# Editing a minibinder against a Demequina redoxin domain

The binder covers a surface where helices, short stretches of strand and their connecting loops meet, on a redoxin domain-containing protein from an unclassified Demequina. The target sequence may represent just one domain of that protein.

Target sequence: MTHPLVGHTAPEFTLSDQDGINVSLSSLRGSDVLLVFVPWAFSPVCTYELEQLRDADDLLKSDAKVMVVNCDSKFVNQEWAYQNEFAGTLLSDFWPHGSVSREYGVFDEELGRSRRGTFHINAEGVIDWALVNPTGDARDLDQYRKVLGLI

Starting 72-residue minibinder: MIEEFVDILARMAGLPDEEKARKIEAYLDANPEQRPAFRRLLRRGILRRVLRAANPGEGQRILARAYRAARR

A model of the two together, with the target as the first chain:
């Protein structure tokens, strides 16, 4: 099933990472971006996915910008990254709460958190691939690898 | 101990990211007793922030390998 945003310019955002550094989507032009929405820091499936991203040597060596997004505060994300020794970027969609997740169509209004949505945004800022997994289903990193041309 | 780690990072200035990562790995392999202290400083953000400041766009690869070396 094709996500409605595929083929369209990705919605712009500026979000803070876990170290308080602002990241704008437009600042990433020229690079492939893998935007990975997760429901909650510290939850078991989200932590499993973070660990898989942490340990994926080929993704780390690629030029792709992998951005993990949730609706927790940057301080929660900072501790989650520290405890899991995650070197990547965790972006906080906390305030306005879930606003970026909502623009990407992956905000759960009943639970107040992001769904497991993944978007590949090409160097021109266009979404050319997307996938939404059910809450209990960890994402398969090989789908990321395929989209990025690593396998 | 933090002064020694900062000195190591200072010696790496201007090196390619792969060489920076290898120097951190080599230091920790030669000084396994330093791994817990180095890991703690990475987890509490002190060395993490130094690495990010020195390598603004490429620091994640160096940091990822530093974490792995410190975990051994």
């Amino acid at each position: 099933m094709t996500h409605p945003l595929v083929g369209h310019t990705a919605p712009e955002f500026t979000l803070s990472d876990q170290d308080g550094i602002n990241v704008s989507l437009s600042s990433l032009r020229g690079s492939d971006v893998l935007l990975v929405f997760v429901p909650w820091a510290f939850s078991p499936v989200c932590t499993y996915e973070l660990e898989q991203l942490r340990d994926a040597d080929d993704l780390l060596k690629s030029d792709a910008k992998v951005m993990v997004v949730n609706c927790d505060s940057k301080f929660v994300n900072q501790e989650w990254a520290y405890q899991n020794e995650f070197a990547g970027t965790l972006l906080s969609d906390f305030w306005p709460h879930g606003s970026v997740s909502r623009e990407y169509g992956v905000f759960d209004e009943e639970l107040g958190r992001s769904r497991r949505g993944t978007f590949h945004i090409n160097a021109e800022g266009v979404i050319d691939w997307a996938l939404v997994n059910p809450t209990g289903d960890a994402r398969d990193l090989d789908q990321y690898r395929k989209v990025l041309g690593l396998i | 101990m933090i002064e020694e780690f900062v000195d190591i990072l200072a010696r790496m200035a201007g090196l390619p990211d792969e060489e920076k990562a290898r120097k951190i790995e080599a230091y920790l392999d030669a000084n396994p007793e330093q791994r817990p202290a180095f890991r703690r400083l990475l987890r509490r953000g002190i060395l993490r922030r130094v690495l990010r400041a020195a390598n603004p766009g490429e620091g994640q690869r160096i940091l990822a390998r530093a974490y792995r070396a410190a975990r051994r």

All structures and outcomes here come from computational assessment of the interface, and none from experiment. Every edit is to the binder, and each variant is built on and compared with the incumbent, the best design so far. The first incumbent is the starting design, which the model cannot place reliably on the target.

## R39D + Y67Q

By the model, R39D + Y67Q is less likely to bind than the start. The edits reverse a charge in helix 3 and remove an aromatic ring from helix 5. Neither design has a dependable pose, so contacts cannot explain the decline.

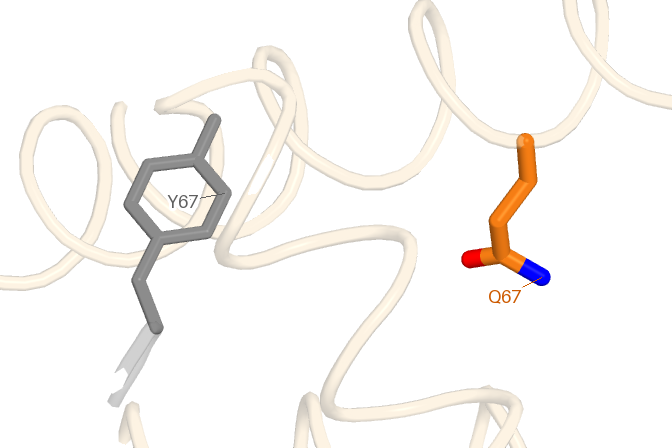
Y67Q, with the old binder laid onto the new pose and no target residue near enough to draw; close-ups show old side chains in gray, new ones in orange and target residues in blue. In every panel, a dashed line is a polar contact in that particular model; the text follows the consensus of the predictions, so the two can differ.

## R39M + Q60N + A64V

The model also rates R39M + Q60N + A64V less likely to bind. Helix 3 loses a positive charge, while helix 5 receives a shorter amide and a branched side chain. Placement remains uncertain, and the start is retained.

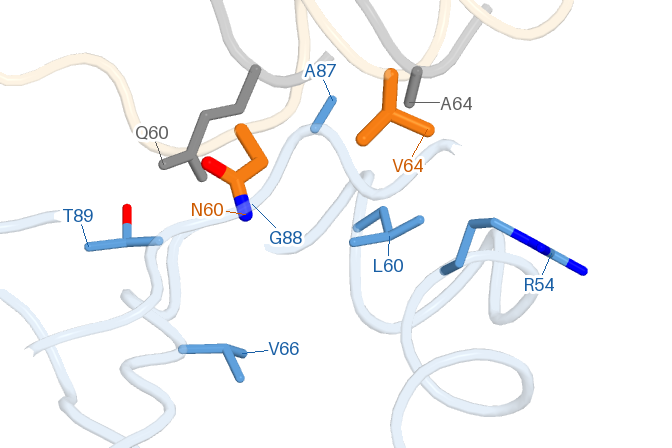
Q60N and A64V, with target residues including R54, L60, A87 and G88.

## R43A

R43A lowers the predicted likelihood of binding. Removing this long, charged side chain from helix 3 is unfavorable on its own, although no particular lost contact can be identified.

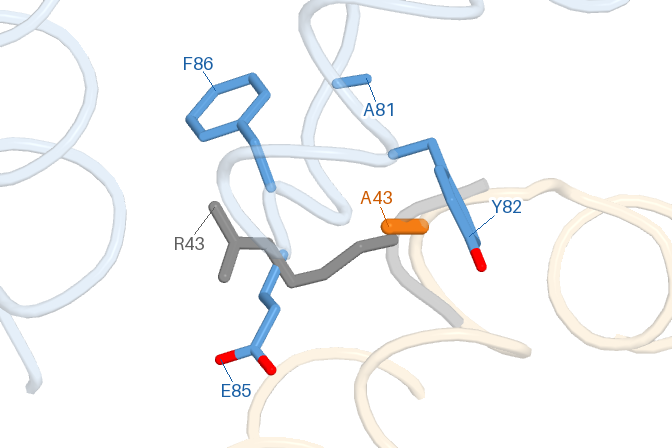
R43A with target A81, Y82, E85 and F86, the old binder laid onto the new pose.

## R39K + R44K + R61P

With R39K + R44K + R61P, modelled binding becomes less likely. The lysines preserve charge in helix 3, whereas proline may distort helix 5. Without a settled pose, that explanation is conjecture.

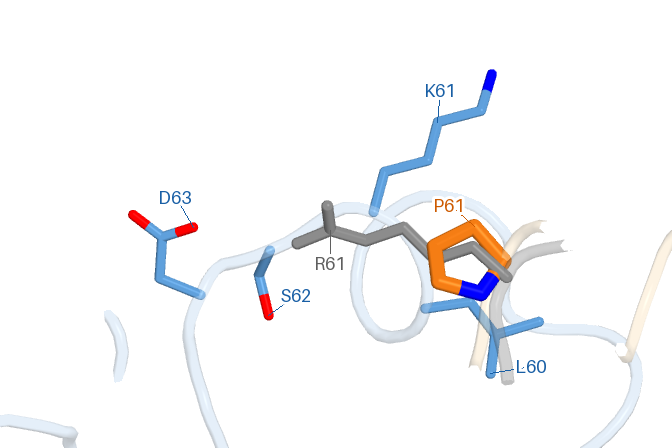
R61P with target L60, K61, S62 and D63.

## R49I + R52I + Y67H

R49I + R52I + Y67H is less likely to bind, according to the model. Helix 4 trades charges for hydrophobic bulk, and helix 5 takes a smaller ring. The binder's position is again unresolved, leaving the cause open.

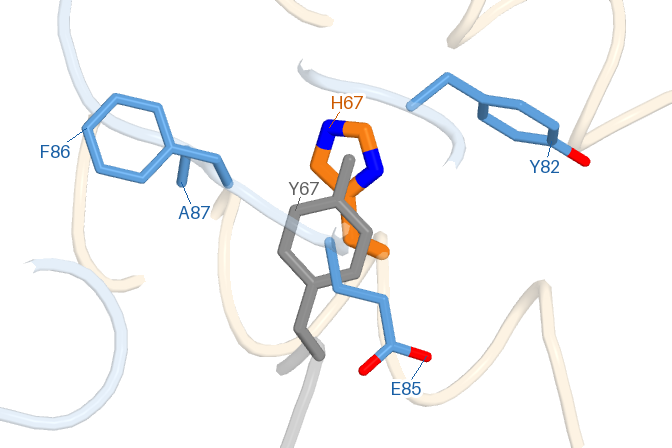
Y67H with target Y82, E85, F86 and A87.

## R71Y

The single edit R71Y makes binding less likely in the model. Arginine appears preferable to tyrosine at the end of helix 5, perhaps for its charge, but no trustworthy contacts support a reason.

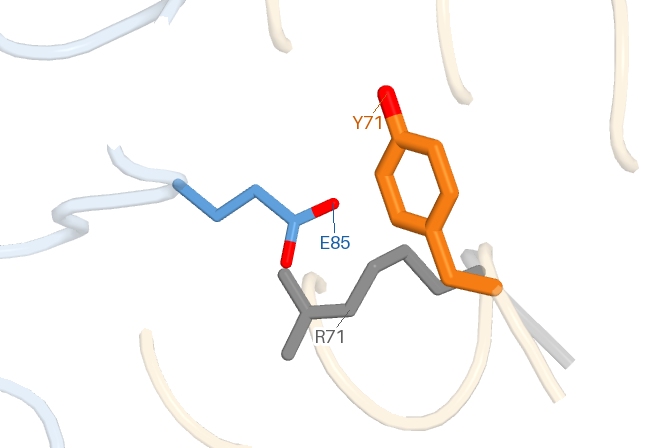
R71Y with target E85, the old binder laid onto the new pose.

## R44S + L63S + R68K

For R44S + L63S + R68K, the computed chance of binding falls. Serines replace large side chains in helices 3 and 5, and lysine keeps the charge at position 68. No convincing pose emerges, and the start remains the incumbent.

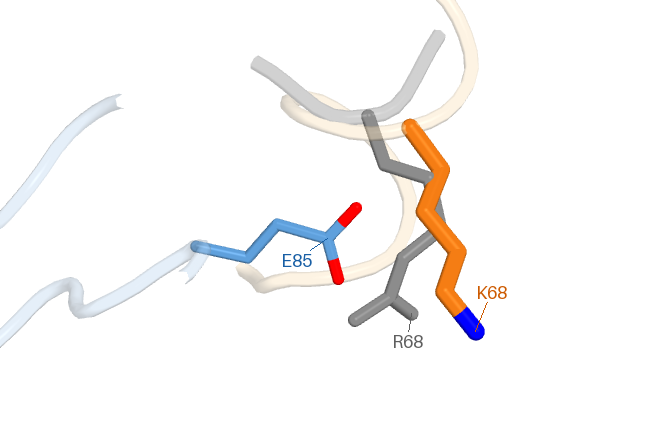
R68K with target E85, the old binder laid onto the new pose.

## A70L

A70L is more likely to bind, by the model, and becomes the incumbent. The binder now has a defined pose, yet the new leucine in helix 5 makes no consistent contact with the target. Its benefit is presumably indirect, perhaps through firmer packing among the binder's helices.

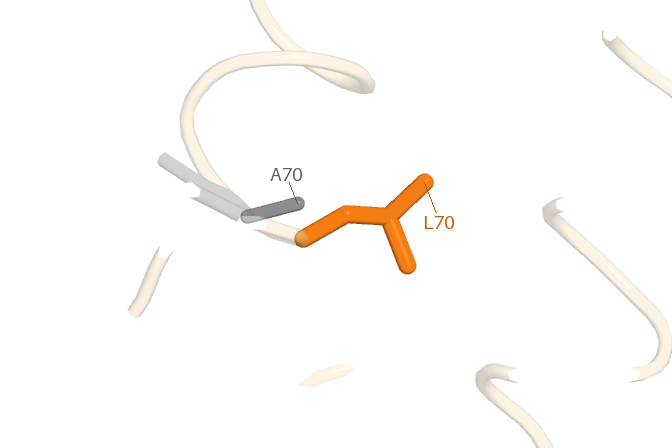
A70L, with no target residue near enough to draw.

## Q60P

Q60P leaves the binder far less likely to bind in the model. The incumbent's Q60, in helix 5, rests against target L60, A87 and G88, and with proline the reliable pose disappears. Proline lacks both glutamine's reach and a backbone hydrogen-bond donor, so it may disturb the contact patch, the helix or both.

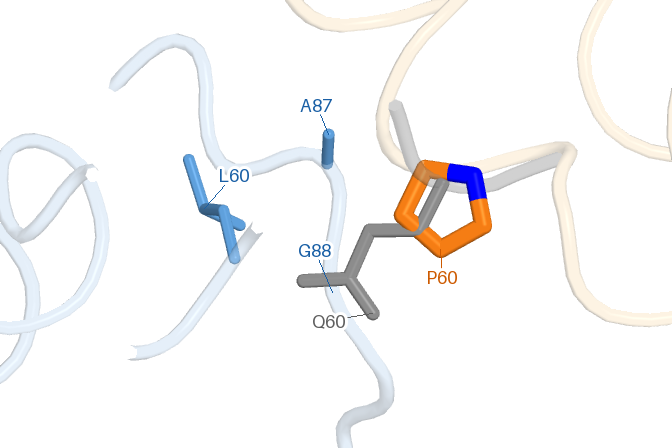
Q60P with target L60, A87 and G88.

## K23R + L47I + V50L

The model finds K23R + L47I + V50L more likely to bind, and all three edits are carried forward. These conservative changes, at position 23 in helix 2 and positions 47 and 50 in helix 4, have no steady hold on the target before or after.

Elsewhere, binder R61 gains hydrogen bonds to the backbone of target L60 and S62 and lies against target K61, while binder R49 loses its bond to the backbone of target D19. A small repositioning may account for the improvement, but no edit can be singled out.

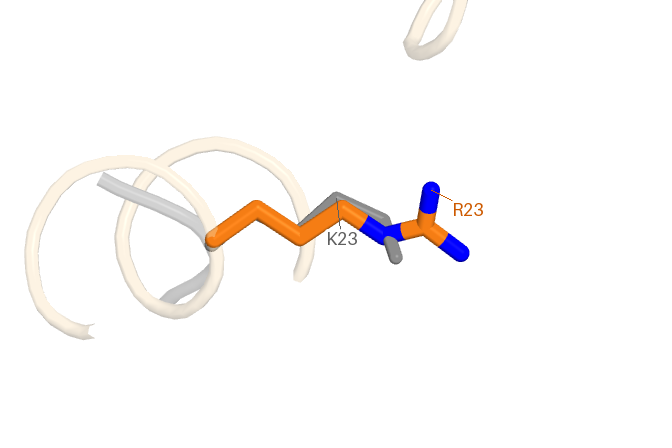
K23R, with no target residue near enough to draw.

## R52K + N55Y

R52K + N55Y raises the predicted likelihood of binding and gives the next incumbent. In helix 4, K52 leans on target I21 as the arginine did, plausibly through its aliphatic stem. Loop position 55 forms no lasting contact as either residue.

The changes again lie elsewhere. Binder R48 gains hydrogen bonds to the backbone of target A87 and G88, and binder R49 recovers its backbone bond to target D19. Binder R61 gives up bonds to the backbone of target L60 and K61, along with its packing on K61. The trade suggests that a well-seated helix 4 outweighs those R61 contacts.

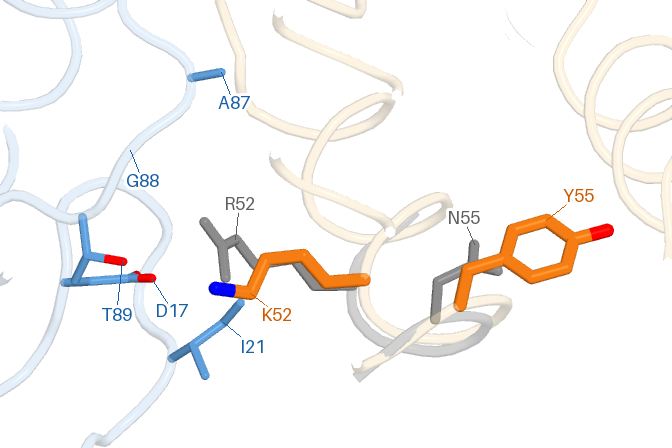
R52K and N55Y with target D17, I21, A87, G88 and T89.

## R39K + R48V

R39K + R48V is much less likely to bind, the model predicts. Position 39 only grazes target Y82 with either side chain. R48 in helix 4, however, forms salt bridges with target D17 and D19 and hydrogen-bonds to target T89 and the backbone of A87 and G88.

Valine merely rests against D19. Short, uncharged and without side-chain donors, it cannot replace that polar network, which makes R48V the probable cause.

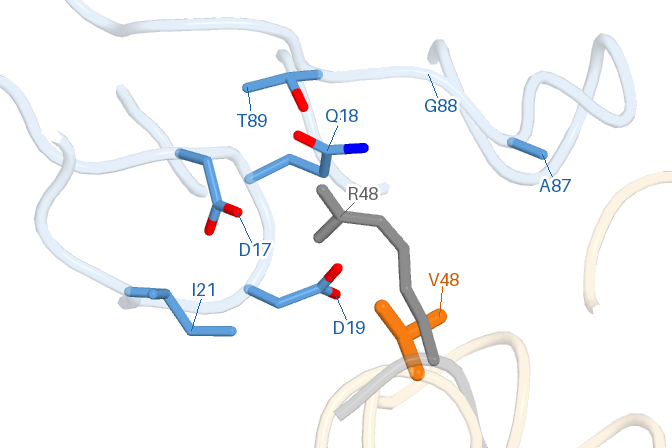
R48V with target residues including D17, D19, A87, G88 and T89.

## R48E + Q60R

With R48E + Q60R, the modelled chance of binding drops sharply, and the binder can no longer be placed with confidence. Glutamate would bring a negative charge toward target D17 and D19, where arginine formed salt bridges. Repulsion is a reasonable explanation, though replacing Q60, which lay against target A87 and G88, may contribute.

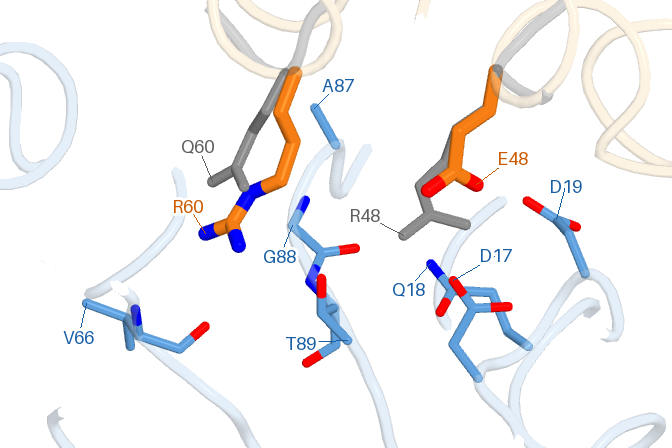
R48E and Q60R laid onto the incumbent's pose, with target residues including D17, D19, A87 and G88.

## G45Y + L63T + R71N

By the model, G45Y + L63T + R71N is far less likely to bind, and its pose is indeterminate. In the incumbent, loop residue G45 brushes target D19 and Q78. In helix 5, L63 sits against target A87, and R71 forms a salt bridge with target E85 despite the nearby like charge of target R54.

Tyrosine could crowd the loop, threonine offers less hydrophobic surface, and asparagine cannot form the salt bridge. These possible costs cannot be separated.

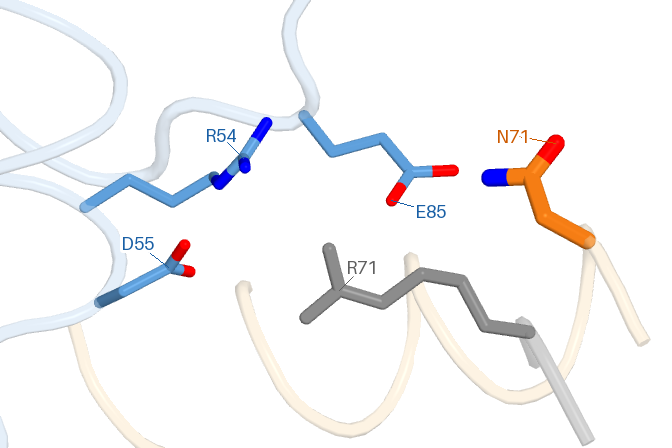
R71N laid onto the incumbent's pose, with target R54, D55 and E85.

## A13K + E58S

A13K + E58S is about as likely to bind as the incumbent, by the model, and is not adopted. Both loop positions lack persistent target contacts before and after, consistent with the small effect of changing their charge.

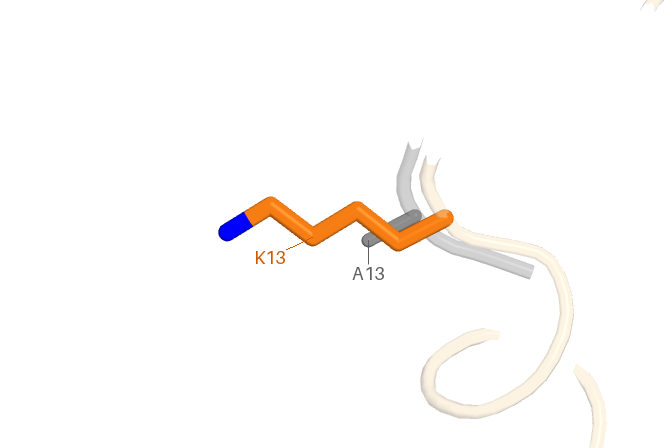
A13K, with no target residue near enough to draw.

## R44Q + A64V + R68K

Predicted binding is less likely with R44Q + A64V + R68K. Position 44 keeps its hydrogen bond to target Q78, which uses the binder's backbone and so need not depend on arginine. In helix 5, A64 fitted against target L60, whereas valine only skims L60 and A87. K68 loses the arginine's salt bridge to target D57 and its hydrogen bond to the backbone of target R54.

Binder R48 also loses its bond to target A87, and binder R61 its contact with target L60. Valine's bulk or lysine's shorter reach may unseat helix 5, since preserving charge does not preserve the contacts.

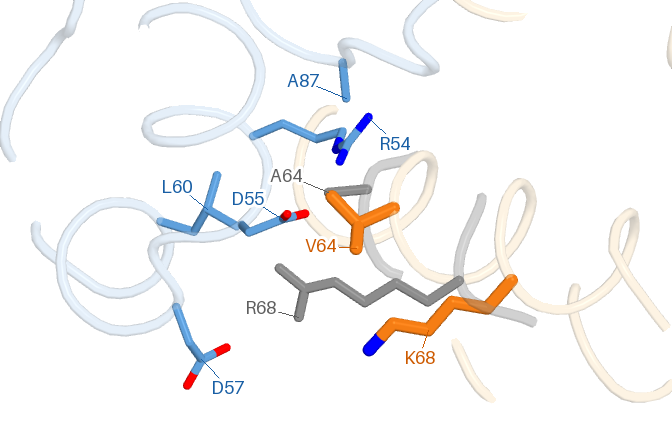
R68K and A64V with target R54, D55, D57, L60 and A87.

## R48E + L63F

R48E + L63F makes binding far less likely in the model, and no stable placement survives. The charge facing target D17 and D19 is again reversed, while phenylalanine may be too large for leucine's place against target A87. Each variant that replaces R48 suffers a large decline, which points to that arginine, although each carries another edit.

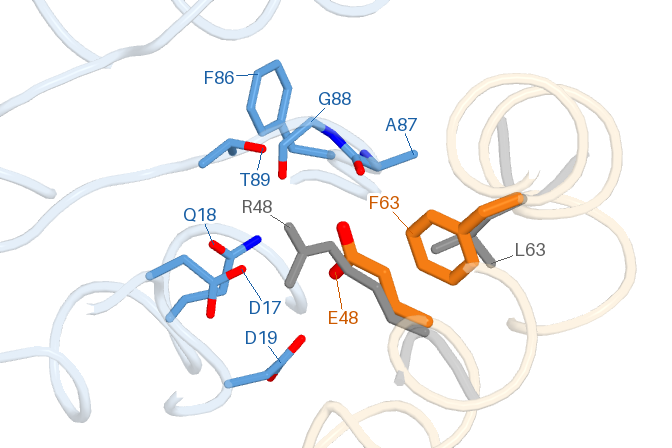
R48E and L63F laid onto the incumbent's pose, with target residues including D17, D19, F86 and A87.

## E33D + E58S + R61W

The model judges E33D + E58S + R61W more likely to bind, and the edits are kept. Positions 33, in helix 3, and 58, in a loop, have no regular target contact in either design. In helix 5, R61 lay against target L60, and tryptophan now covers both L60 and K61.

Binder Q60 gains a hydrogen bond to the backbone of target L60 but leaves target G88, while binder R48 and Y67 lose contacts with target A87. A broad, neutral ring suits a leucine and a lysine stem, so R61W is the most plausible contributor, though it is not tested alone.

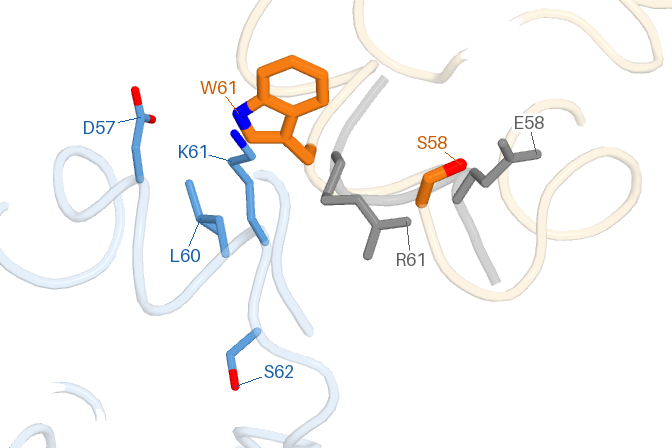
R61W and E58S with target D57, L60, K61 and S62.

## The resulting design

The best design combines K23R, E33D, L47I, V50L, R52K, N55Y, E58S, R61W and A70L. By the model, it is far more likely to bind than the start, and its interface is confidently predicted.

Final sequence: MIEEFVDILARMAGLPDEEKARRIEAYLDANPDQRPAFRRLLRRGIIRRLLKAAYPGSGQWILARAYRALRR

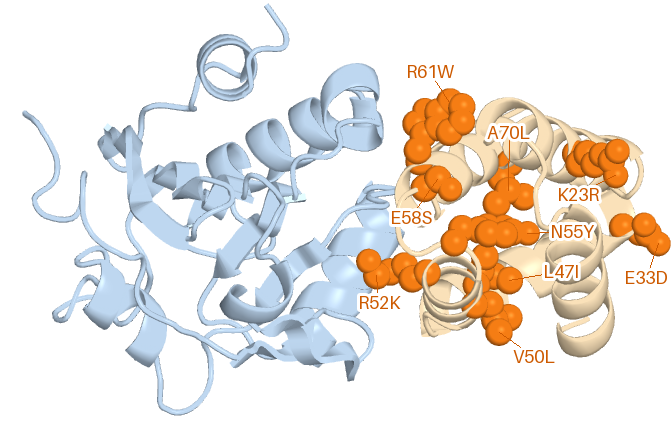
The whole final complex, with the target in pale blue, the binder in pale orange and side chains that differ from the start as orange spheres.

## What this target wants from a binder

In helix 4, the predictions favor arginine at position 48, bridging target D17 and D19 and hydrogen-bonding to T89. Long side chains at binder positions 49 and 52 cover target I21, and R49 also bonds to the backbone of target D19. In helix 3, binder L42 and R43 rest against target Y82, R43 pairs with target E79, and the backbone of position 44 bonds to target Q78.

Along helix 5, the favored arrangement places glutamine at 60 and tryptophan at 61 over target L60, leucine at 63 on target A87, and tyrosine at 67 against target E85. Arginines at binder positions 68 and 71 form salt bridges with target D57 and E85, respectively. Leucine at 70 appears to help indirectly.

The predictions argue against proline at 60, alanine at 43 and tyrosine at 71, each tested alone, the latter two before a pose was established. Combined edits warn most strongly against an acidic or short hydrophobic residue at 48, and more tentatively against added bulk at 45 and 64, replacing leucine at 63, or lysine at 68.